Scientist: The target is an alkylhydroperoxidase-like protein of the AhpD family, from Actinomycetes: MARIVIKSVAPLAYVPALGLEAYAKRNVDKTTFELIKIRASALNGCGYCSAMHTRDAQRAGEAQERIAALAGDWEASGLFTAKESAALRYTDALTRPDGELPDALFDEVTTLWGDKGLVQLAMAIAAVNTWNRLAIGTGMTADDL

The starting antibody Fv, numbered sequentially along each chain, is: VH: QVQLQESGPGLVKPSETLSLTCTVSGFSVRESTNHWVRQAPGKGLEWLGVIKFAGRTRYNTPFTSRLTISVDTSKNQFSLKLSSVTAADTAVYYCARFAFDSIDHWGQGTLVTVSS VL: EIVLTQSPDFQSVTPKEKVTITCRASQSVGNYLHWYQQKPDQSPKLLIKHASILASGIPSRFSGSGSGTDFTLTINSLEAEDAATYYCQQIYRLPFTFGQGTKLEIK

Predicted complex (target, then binder):
């Protein structure tokens, strides 16, 4: 049970977050966006978000071993394409920033996704992190799903 | 299978331009960042520079005035020119693929000797 | 420019012993540090990426650890074929510099 139900106390608060989500959906392919959602949610420790995005990825046909790898050392799994790996590495860097963005990572993302693609990934990651913060900050758990 | 192969003259006179070509197979030069690294005899590895998708380059600071890296996507090749060479430029030159975040494939290397 | 300093420069080692090589960065590179092995007259070969991730096809006796400025490459049970020069490389900031190398020889 959420400690505060946003819909009950401030229903319009969702509007800006839904706008970010809509932008990301239009500009990042569904498979990659689902990977970003699962990975960012795992990094932020959002149980509600992780359960929801895992369910959505399963319904979309995503492989269970790929989903499971996103909770841990996804790179060692060898289960992701070059473009997917770039997006996941970018997700890690933007979700848990540790100083400036590494030059090699910037080069990797712009090489595989282009300059515009880097911006679209950044927006998708921002959208997921926004949802993660709203869920955590209001006390949502996997039981609320 | 990914392969990189350096080619070019093994002997260059002082003050002239060292010119090497890396021929790539098993991937496109558009899909990676393409690097040159050299190693003087008995010495360590020295990163020279990179050319990225769309032809953007970055060079190690000592080489900015002498080094040109270029790419020919139609031939799946990238090249190095180092002008005004001296004996200090004698080295084995490697071309290398940065597969995303690391050099995962190297050419076999080619020795270039700068001598009168 | 980020300077990488390896230690030791040279080590003579006995087979089956544990070998440790260190790399110290002049500023934090996070986990953006790789290790390469170079045998005489050969091209370098990637061993470890991102400080601790074993590259494809590399034996499990190799491992890496560290983050920030201090990194370690470990060979848990040295084999004769491991006689080589080992280099760290940082990919955090251009230029992507290498350490000066650590040469391992077999006693």
């Amino acid at each position: 049970m959420a400690r505060i139900v946003i819909k009950s106390v401030a229903p319009l608060a969702y509007v800006p977050a839904l706008g970010l989500e809509a932008y990301a959906k239009r500009n990042v392919d569904k498979t990659t966006f689902e990977l970003i959602k699962i990975r960012a949610s795992a990094l932020n420790g959002c149980g509600y978000c992780s359960a929801m995005h895992t369910r959505d990825a399963q319904r979309a046909g995503e492989a269970q071993e790929r989903i499971a790898a996103l909770a841990g050392d996804w790179e060692a799994s060898g289960l992701f394409t070059a473009k997917e790996s770039a997006a996941l590495r970018y997700t890690d860097a933007l979700t848990r920033p540790d100083g400036e963005l590494p030059d090699a990572l910037f080069d990797e993302v712009t090489t595989l996704w282009g300059d515009k693609g880097l911006v679209q990934l950044a927006m998708a990651i921002a959208a997921v992190n926004t949802w993660n913060r709203l869920a955590i900050g209001t006390g949502m758990t996997a039981d609320d799903l | 299978q990914v392969q990189l192969q350096e080619s070019g003259p093994g002997l260059v006179k002082p003050s002239e331009t060292l010119s090497l070509t890396c021929t790539v197979s098993g991937f496109s030069v558009r899909e990676s960042t393409n690097h040159w690294v050299r190693q003087a005899p008995g010495k360590g590895l020295e990163w020279l520079g990179v050319i990225k998708f769309a032809g953007r380059t970055r060079y190690n600071t000592p080489f900015t005035s002498r080094l040109t890296i270029s790419v020919d996507t139609s031939k799946n090749q990238f090249s190095l020119k180092l002008s005004s060479v001296t004996a200090a430029d004698t080295a084995v030159y490697y071309c290398a693929r940065f597969a995303f975040d690391s050099i995962d494939h190297w050419g076999q290397g080619t020795l270039v000797t700068v001598s009168s | 420019e980020i300077v990488l300093t390896q230690s030791p420069d040279f080590q003579s080692v006995t087979p089956k012993e544990k070998v440790t090589i260190t790399c110290r960065a002049s500023q934090s590179v996070g986990n953006y540090l790789h290790w390469y092995q170079q045998k005489p007259d050969q091209s370098p070969k990637l061993l470890i990426k991102h400080a601790s991730i074993l590259a494809s096809g590399i034996p499990s006796r190799f491992s890496g650890s560290g983050s920030g400025t201090d990194f370690t490459l470990t060979i848990n049970s040295l084999e004769a074929e491991d006689a080589a020069t080992y280099y760290c490389q940082q990919i955090y900031r251009l230029p992507f510099t290498f350490g000066q190398g650590t040469k391992l020889e077999i006693k």

Colleague: All the structures and binding effects here are inferred by computation rather than measured.

Scientist: What happens with light Arg93Tyr?

Colleague: Light Arg93, in CDR-L3, forms salt bridges with target Glu100 and Asp103 and a hydrogen bond to the backbone of target Leu101. With tyrosine, predicted binding is weaker, so the starting design remains our template. The variant cannot be placed reliably on the target, but the likely cost is losing a positive charge beside acidic residues.

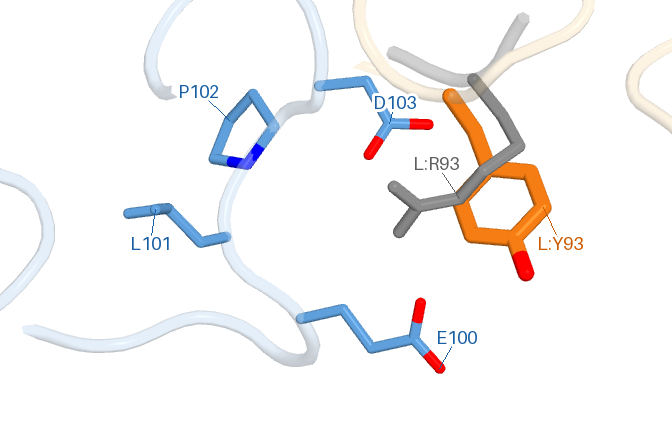
Light Arg93Tyr beside target Glu100, Leu101 and Asp103, with the old side chain gray, the new one orange and target residues blue. In every panel, a dashed line is a polar contact in that particular model; some don't hold up in repeat predictions, and the text doesn't count them.

Scientist: And light Lys49Asn + light Arg93Asp?

Colleague: Light Lys49, a framework residue, pairs with target Glu75, much as light Arg93 pairs with target Glu100 and Asp103. The combination is predicted to diminish binding and is dropped. Its pose is again uncertain. Removing positive charges and adding a negative one probably suits this acidic surface poorly, though neither swap's share can be separated.

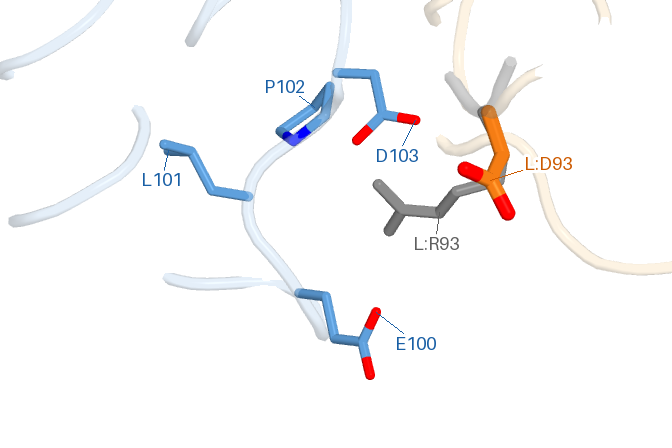
Light Arg93Asp near target Glu100 and Asp103, with the variant laid onto the template's pose.

Scientist: What about heavy Asp101Gly + light Gly30Thr?

Colleague: Heavy Asp101, in CDR-H3, makes a salt bridge with target Arg89 but lies near the like charge of target Glu75. Light Gly30, in CDR-L1, only grazes target Asp98. Predicted binding is far stronger, and this variant becomes the template.

The backbone of heavy Gly101 now hydrogen-bonds to target Glu108, and light Thr30 rests against target Asp98. Heavy Phe100 trades target Glu108 and Leu112 for Thr81, while heavy Thr33 and Phe98 gain contact with target Asp107 and Glu108, respectively. Relieved repulsion, a resettled loop and added packing could all contribute, so neither swap gets sole credit.

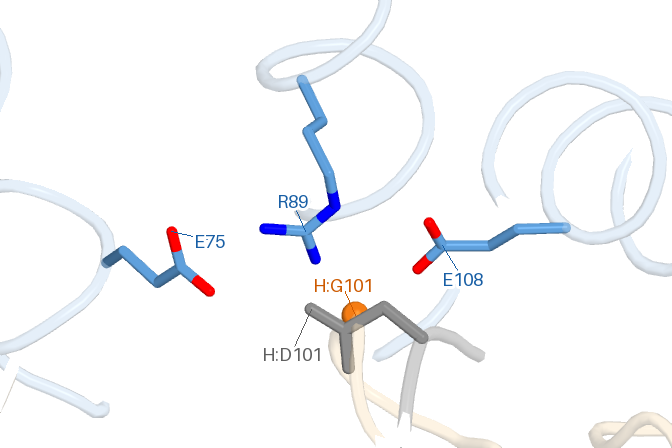
Heavy Asp101Gly with target Glu75, Arg89 and Glu108.

Scientist: On that template, what does light Thr30Arg do?

Colleague: The threonine sits against target Asp98. Replacing it is predicted to destabilize the complex, so it stays. Arginine keeps that contact and even adds a salt bridge to the same aspartate, so the contacts don't explain the result. An extra charge pair is no guarantee of a gain.

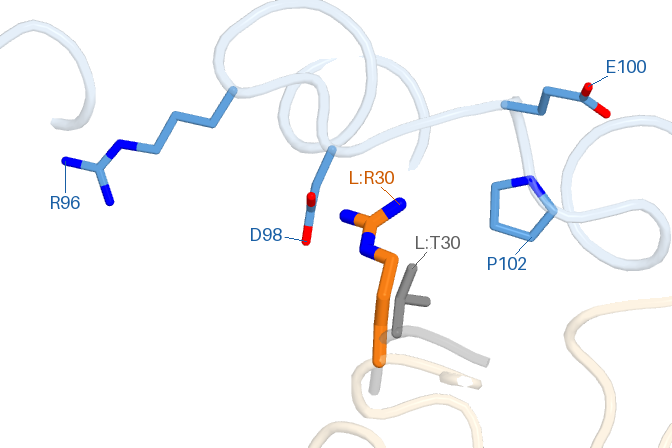
Light Thr30Arg among target Arg96, Asp98, Glu100 and Pro102.

Scientist: How does light Leu94Tyr fare?

Colleague: Light Leu94, in CDR-L3, lies against target Asp103 and hydrogen-bonds to it through its own backbone. The swap is predicted to boost binding and joins the template. Tyrosine preserves both interactions and reaches target Asp107, adding packing and a hydrogen bond. Heavy Phe53 also gains contact with target Thr110, Gly114 and Asp115, although heavy Lys52 loses a hydrogen bond to target Thr110. A longer side chain with a polar tip seems to suit this acidic helix.

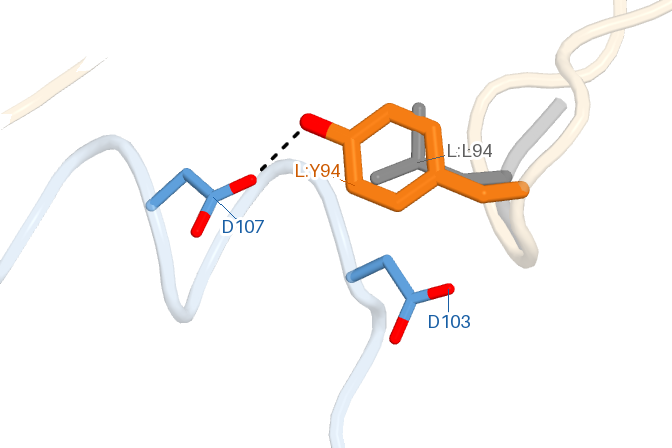
Light Leu94Tyr with target Asp103 and Asp107.

Scientist: What about heavy Phe100Tyr?

Colleague: That CDR-H3 ring leans on target Thr81 and Ala82. Predicted binding is about the same, and the template keeps phenylalanine. Tyrosine touches the same residues, and its hydroxyl apparently finds no useful partner.

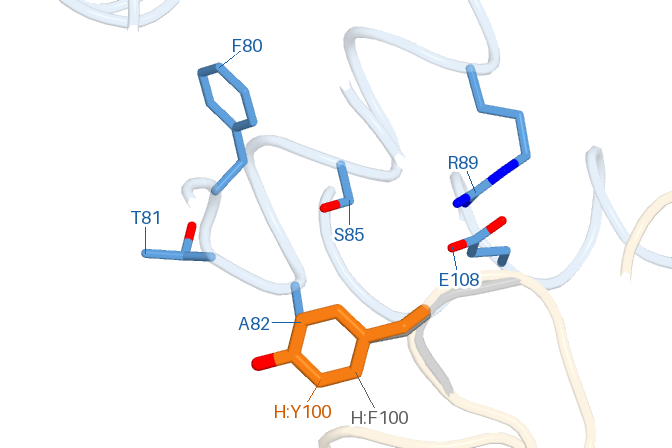
Heavy Phe100Tyr near target Thr81, Ala82, Ser85 and Glu108.

Scientist: And heavy Phe53Tyr + heavy Phe100Tyr together?

Colleague: Heavy Phe53, in CDR-H2, covers target Thr110, Thr111, Gly114 and Asp115, while heavy Phe100 meets target Thr81 and Ala82. The pair leaves predicted binding essentially unchanged and is not adopted. Both tyrosines reproduce the old contacts, suggesting that the rings do the work.

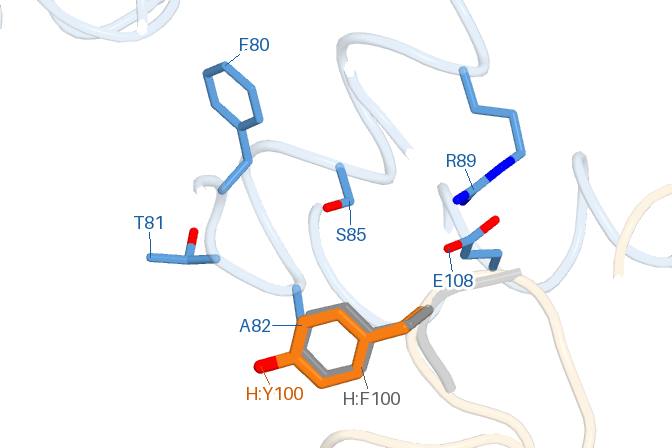
Heavy Phe100Tyr from the paired variant, near target Thr81 and Ala82.

Scientist: What comes of light Tyr94Asp?

Colleague: The tyrosine spans target Asp103 and Asp107, with hydrogen bonds to both. Aspartate is predicted to diminish binding, so tyrosine stays. The backbone hydrogen bond survives, but contact with target Asp107 disappears and a negative charge now sits close to target Asp103. Heavy Phe53 also loses target Thr110, Thr111 and Gly114. Repulsion and shorter reach probably outweigh the gains elsewhere, such as a restored hydrogen bond from heavy Lys52 to target Thr110.

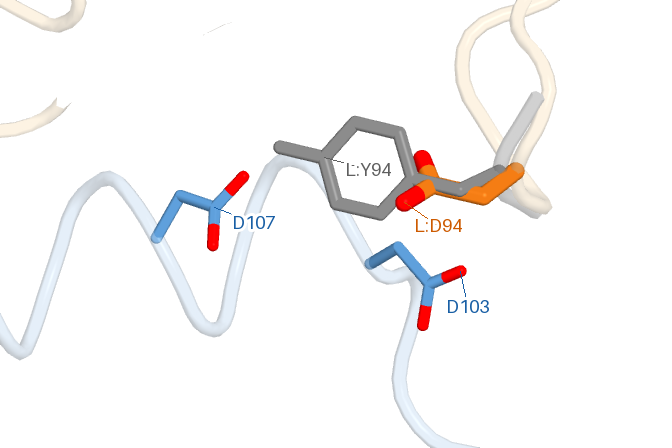
Light Tyr94Asp beside target Asp103 and Asp107.

Scientist: What does heavy Phe53Tyr do alone?

Colleague: The phenylalanine lies across target Thr110, Thr111, Gly114 and Asp115. Predicted binding hardly moves, and the template stands. Tyrosine covers the same patch, consistent with its behavior in the paired variant.

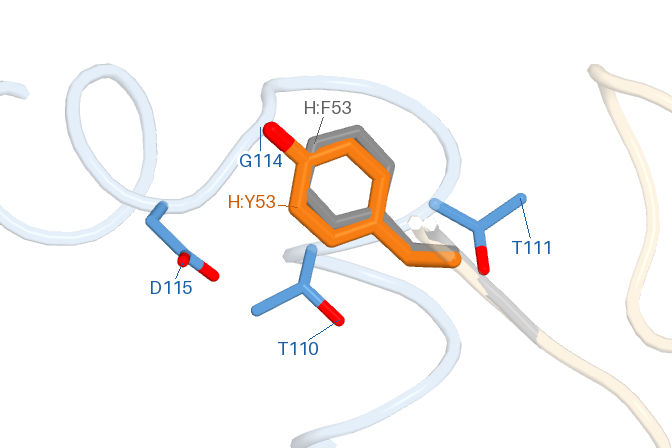
Heavy Phe53Tyr with target Thr110, Thr111, Gly114 and Asp115.

Scientist: And next door, heavy Lys52Gly?

Colleague: Heavy Lys52 lies along target Asp107 and forms a salt bridge with it. The complex is predicted to be about as stable with glycine, and lysine is retained. Glycine merely brushes target Thr111. Other contacts go too, including light Tyr32 against target Leu105 and the backbone hydrogen bond between light Ile91 and target Ala104. The contacts don't explain why these losses are tolerated.

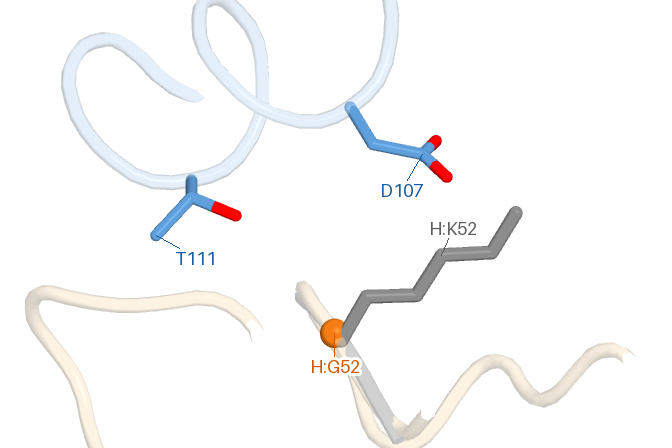
Heavy Lys52Gly near target Asp107 and Thr111.

Scientist: How about light Ile91Asn?

Colleague: Light Ile91, in CDR-L3, touches target Ala104, and their backbones share a hydrogen bond. The swap is predicted to stabilize the complex, so asparagine enters the template. It makes the same contacts, which leaves the gain unexplained. A polar side chain may sit more comfortably here, but that is conjecture.

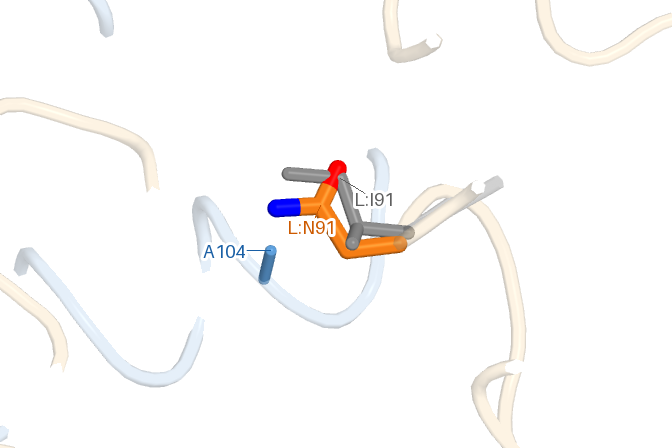
Light Ile91Asn beside target Ala104.

Scientist: What happens with heavy Arg56Lys?

Colleague: This CDR-H2 arginine forms a salt bridge with target Asp115. Predicted binding is comparable, so the template keeps arginine. Lysine makes the same bridge, suggesting that either positive group serves.

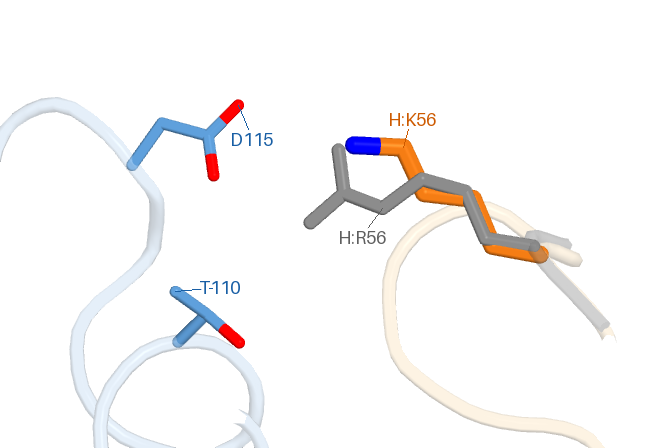
Heavy Arg56Lys with target Thr110 and Asp115.

Scientist: And heavy Glu31Asp + light Phe96Asn?

Colleague: Heavy Glu31, in CDR-H1, makes only glancing contact with target Thr111 and Leu112, while light Phe96, in CDR-L3, rests on target Ala104. Together the swaps make no appreciable difference to predicted binding, and neither is kept. Heavy Asp31 settles against target Leu112, whereas light Asn96 has no lasting contact with the target. A gain may offset a loss, or both may matter little.

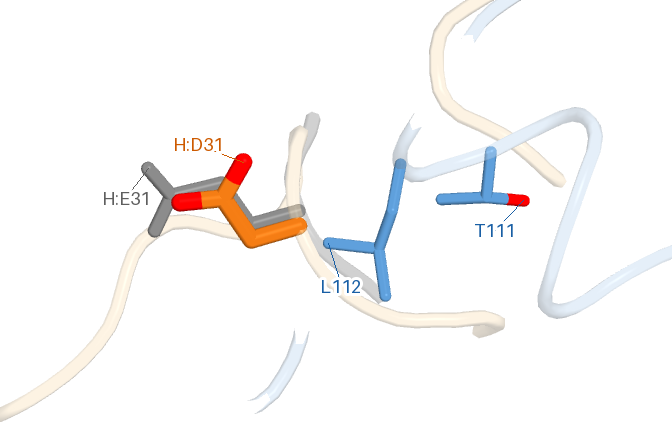
Heavy Glu31Asp near target Thr111 and Leu112.

Scientist: What does light Arg93Lys do?

Colleague: The arginine still bridges target Glu100 and Asp103 and hydrogen-bonds to the backbone of target Leu101. Predicted binding holds roughly steady, and arginine stays. Lysine retains only the salt bridge with target Glu100. Set beside the tyrosine and aspartate variants, this suggests that the positive charge matters more than arginine's full network.

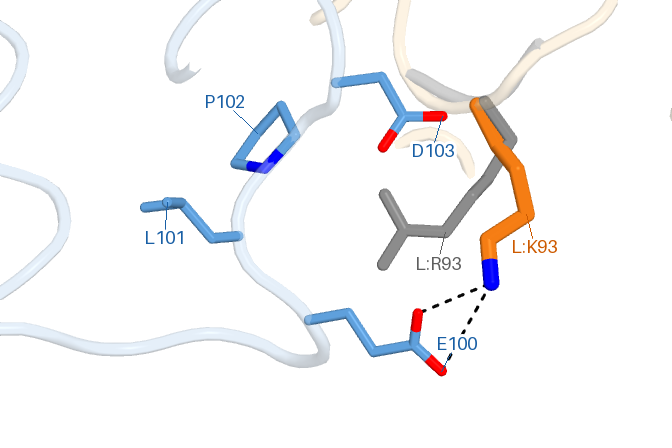
Light Arg93Lys beside target Glu100, Leu101 and Asp103.

Scientist: How does heavy Phe98Lys + light Tyr94Gly fare?

Colleague: Heavy Phe98, in CDR-H3, presses against target Ala104 and Glu108, and light Tyr94 against target Asp103 and Asp107 on the same helix. Predicted binding is far weaker, so the template is unchanged.

Heavy Lys98 hydrogen-bonds to the backbone of target Ala104, and light Gly94 keeps its backbone bond to target Asp103, but the packing of both rings is gone. So is the bond from heavy Gly101 to target Glu108. New salt bridges from heavy Arg58 to target Asp103 and Asp107 apparently cannot compensate. Uncovering the helix is a plausible cause, though the loss cannot be divided between the swaps.

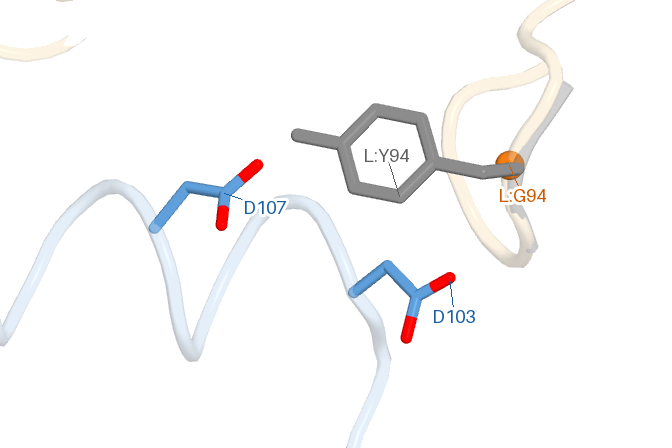
Light Tyr94Gly with target Asp103 and Asp107.

Scientist: What about heavy Phe53Tyr now that the template carries light Asn91?

Colleague: The phenylalanine still covers target Thr110, Thr111, Gly114 and Asp115. Predicted binding is again much the same, and the swap is left out. Tyrosine keeps those contacts, and light Tyr32 picks up target Ala104 with no evident benefit.

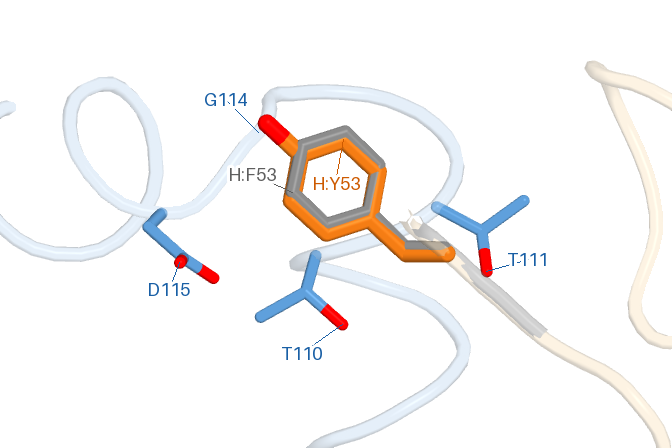
Heavy Phe53Tyr among target Thr110, Thr111, Gly114 and Asp115.

Scientist: And light Tyr92Phe?

Colleague: Light Tyr92, in CDR-L3, lies against target Pro102, hydrogen-bonds to the backbone of target Glu100, and pairs backbone to backbone with target Asp103. The predicted effect is about neutral, so tyrosine remains. Phenylalanine loses only the bond to target Glu100, which suggests that the hydroxyl is dispensable.

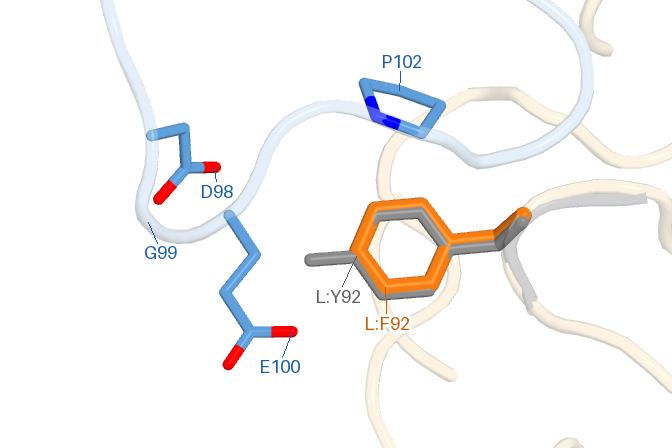
Light Tyr92Phe near target Asp98, Gly99, Glu100 and Pro102.

Scientist: Which design comes out best overall?

Colleague: The template carrying heavy Asp101Gly + light Gly30Thr + light Ile91Asn + light Leu94Tyr. Its predicted binding is far stronger than the starting design's, and its interface is modelled with confidence. Its sequence is: VH: QVQLQESGPGLVKPSETLSLTCTVSGFSVRESTNHWVRQAPGKGLEWLGVIKFAGRTRYNTPFTSRLTISVDTSKNQFSLKLSSVTAADTAVYYCARFAFGSIDHWGQGTLVTVSS VL: EIVLTQSPDFQSVTPKEKVTITCRASQSVTNYLHWYQQKPDQSPKLLIKHASILASGIPSRFSGSGSGTDFTLTINSLEAEDAATYYCQQNYRYPFTFGQGTKLEIK

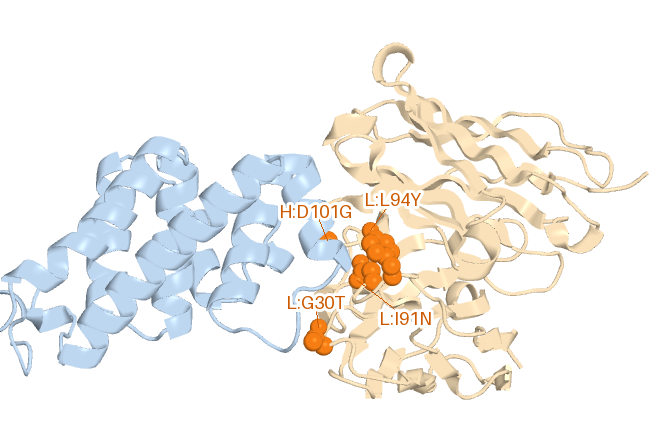
The whole final complex, with the target pale blue, the binder pale orange and side chains that differ from the start as orange spheres.

Scientist: So what does this target want from a binder?

Colleague: The predictions favor aromatic cover along the target helix that begins at Asp103. Light Tyr94 meets target Asp103 and Asp107, heavy Phe98 meets target Ala104 and Glu108, and heavy Phe53 lies around target Thr110 and Thr111. CDR-L3 adds backbone hydrogen bonds, with asparagine preferred over isoleucine at light 91. Glycine at heavy 101 and threonine at light 30 are favored as a pair. Either phenylalanine or tyrosine serves at heavy 53, heavy 100 and light 92.

They also favor arginine or lysine at light 93, facing target Glu100. Either can pair with target Asp115 from heavy 56, and light Lys49 pairs with target Glu75, though its contribution is never isolated. Positive charge does not pay everywhere: heavy Lys52 appears dispensable, and arginine at light 30 is predicted to diminish binding. The predictions argue against acidic side chains at light 93 or 94, giving up the positive charge at light 93, and removing the rings at heavy 98 and light 94 together.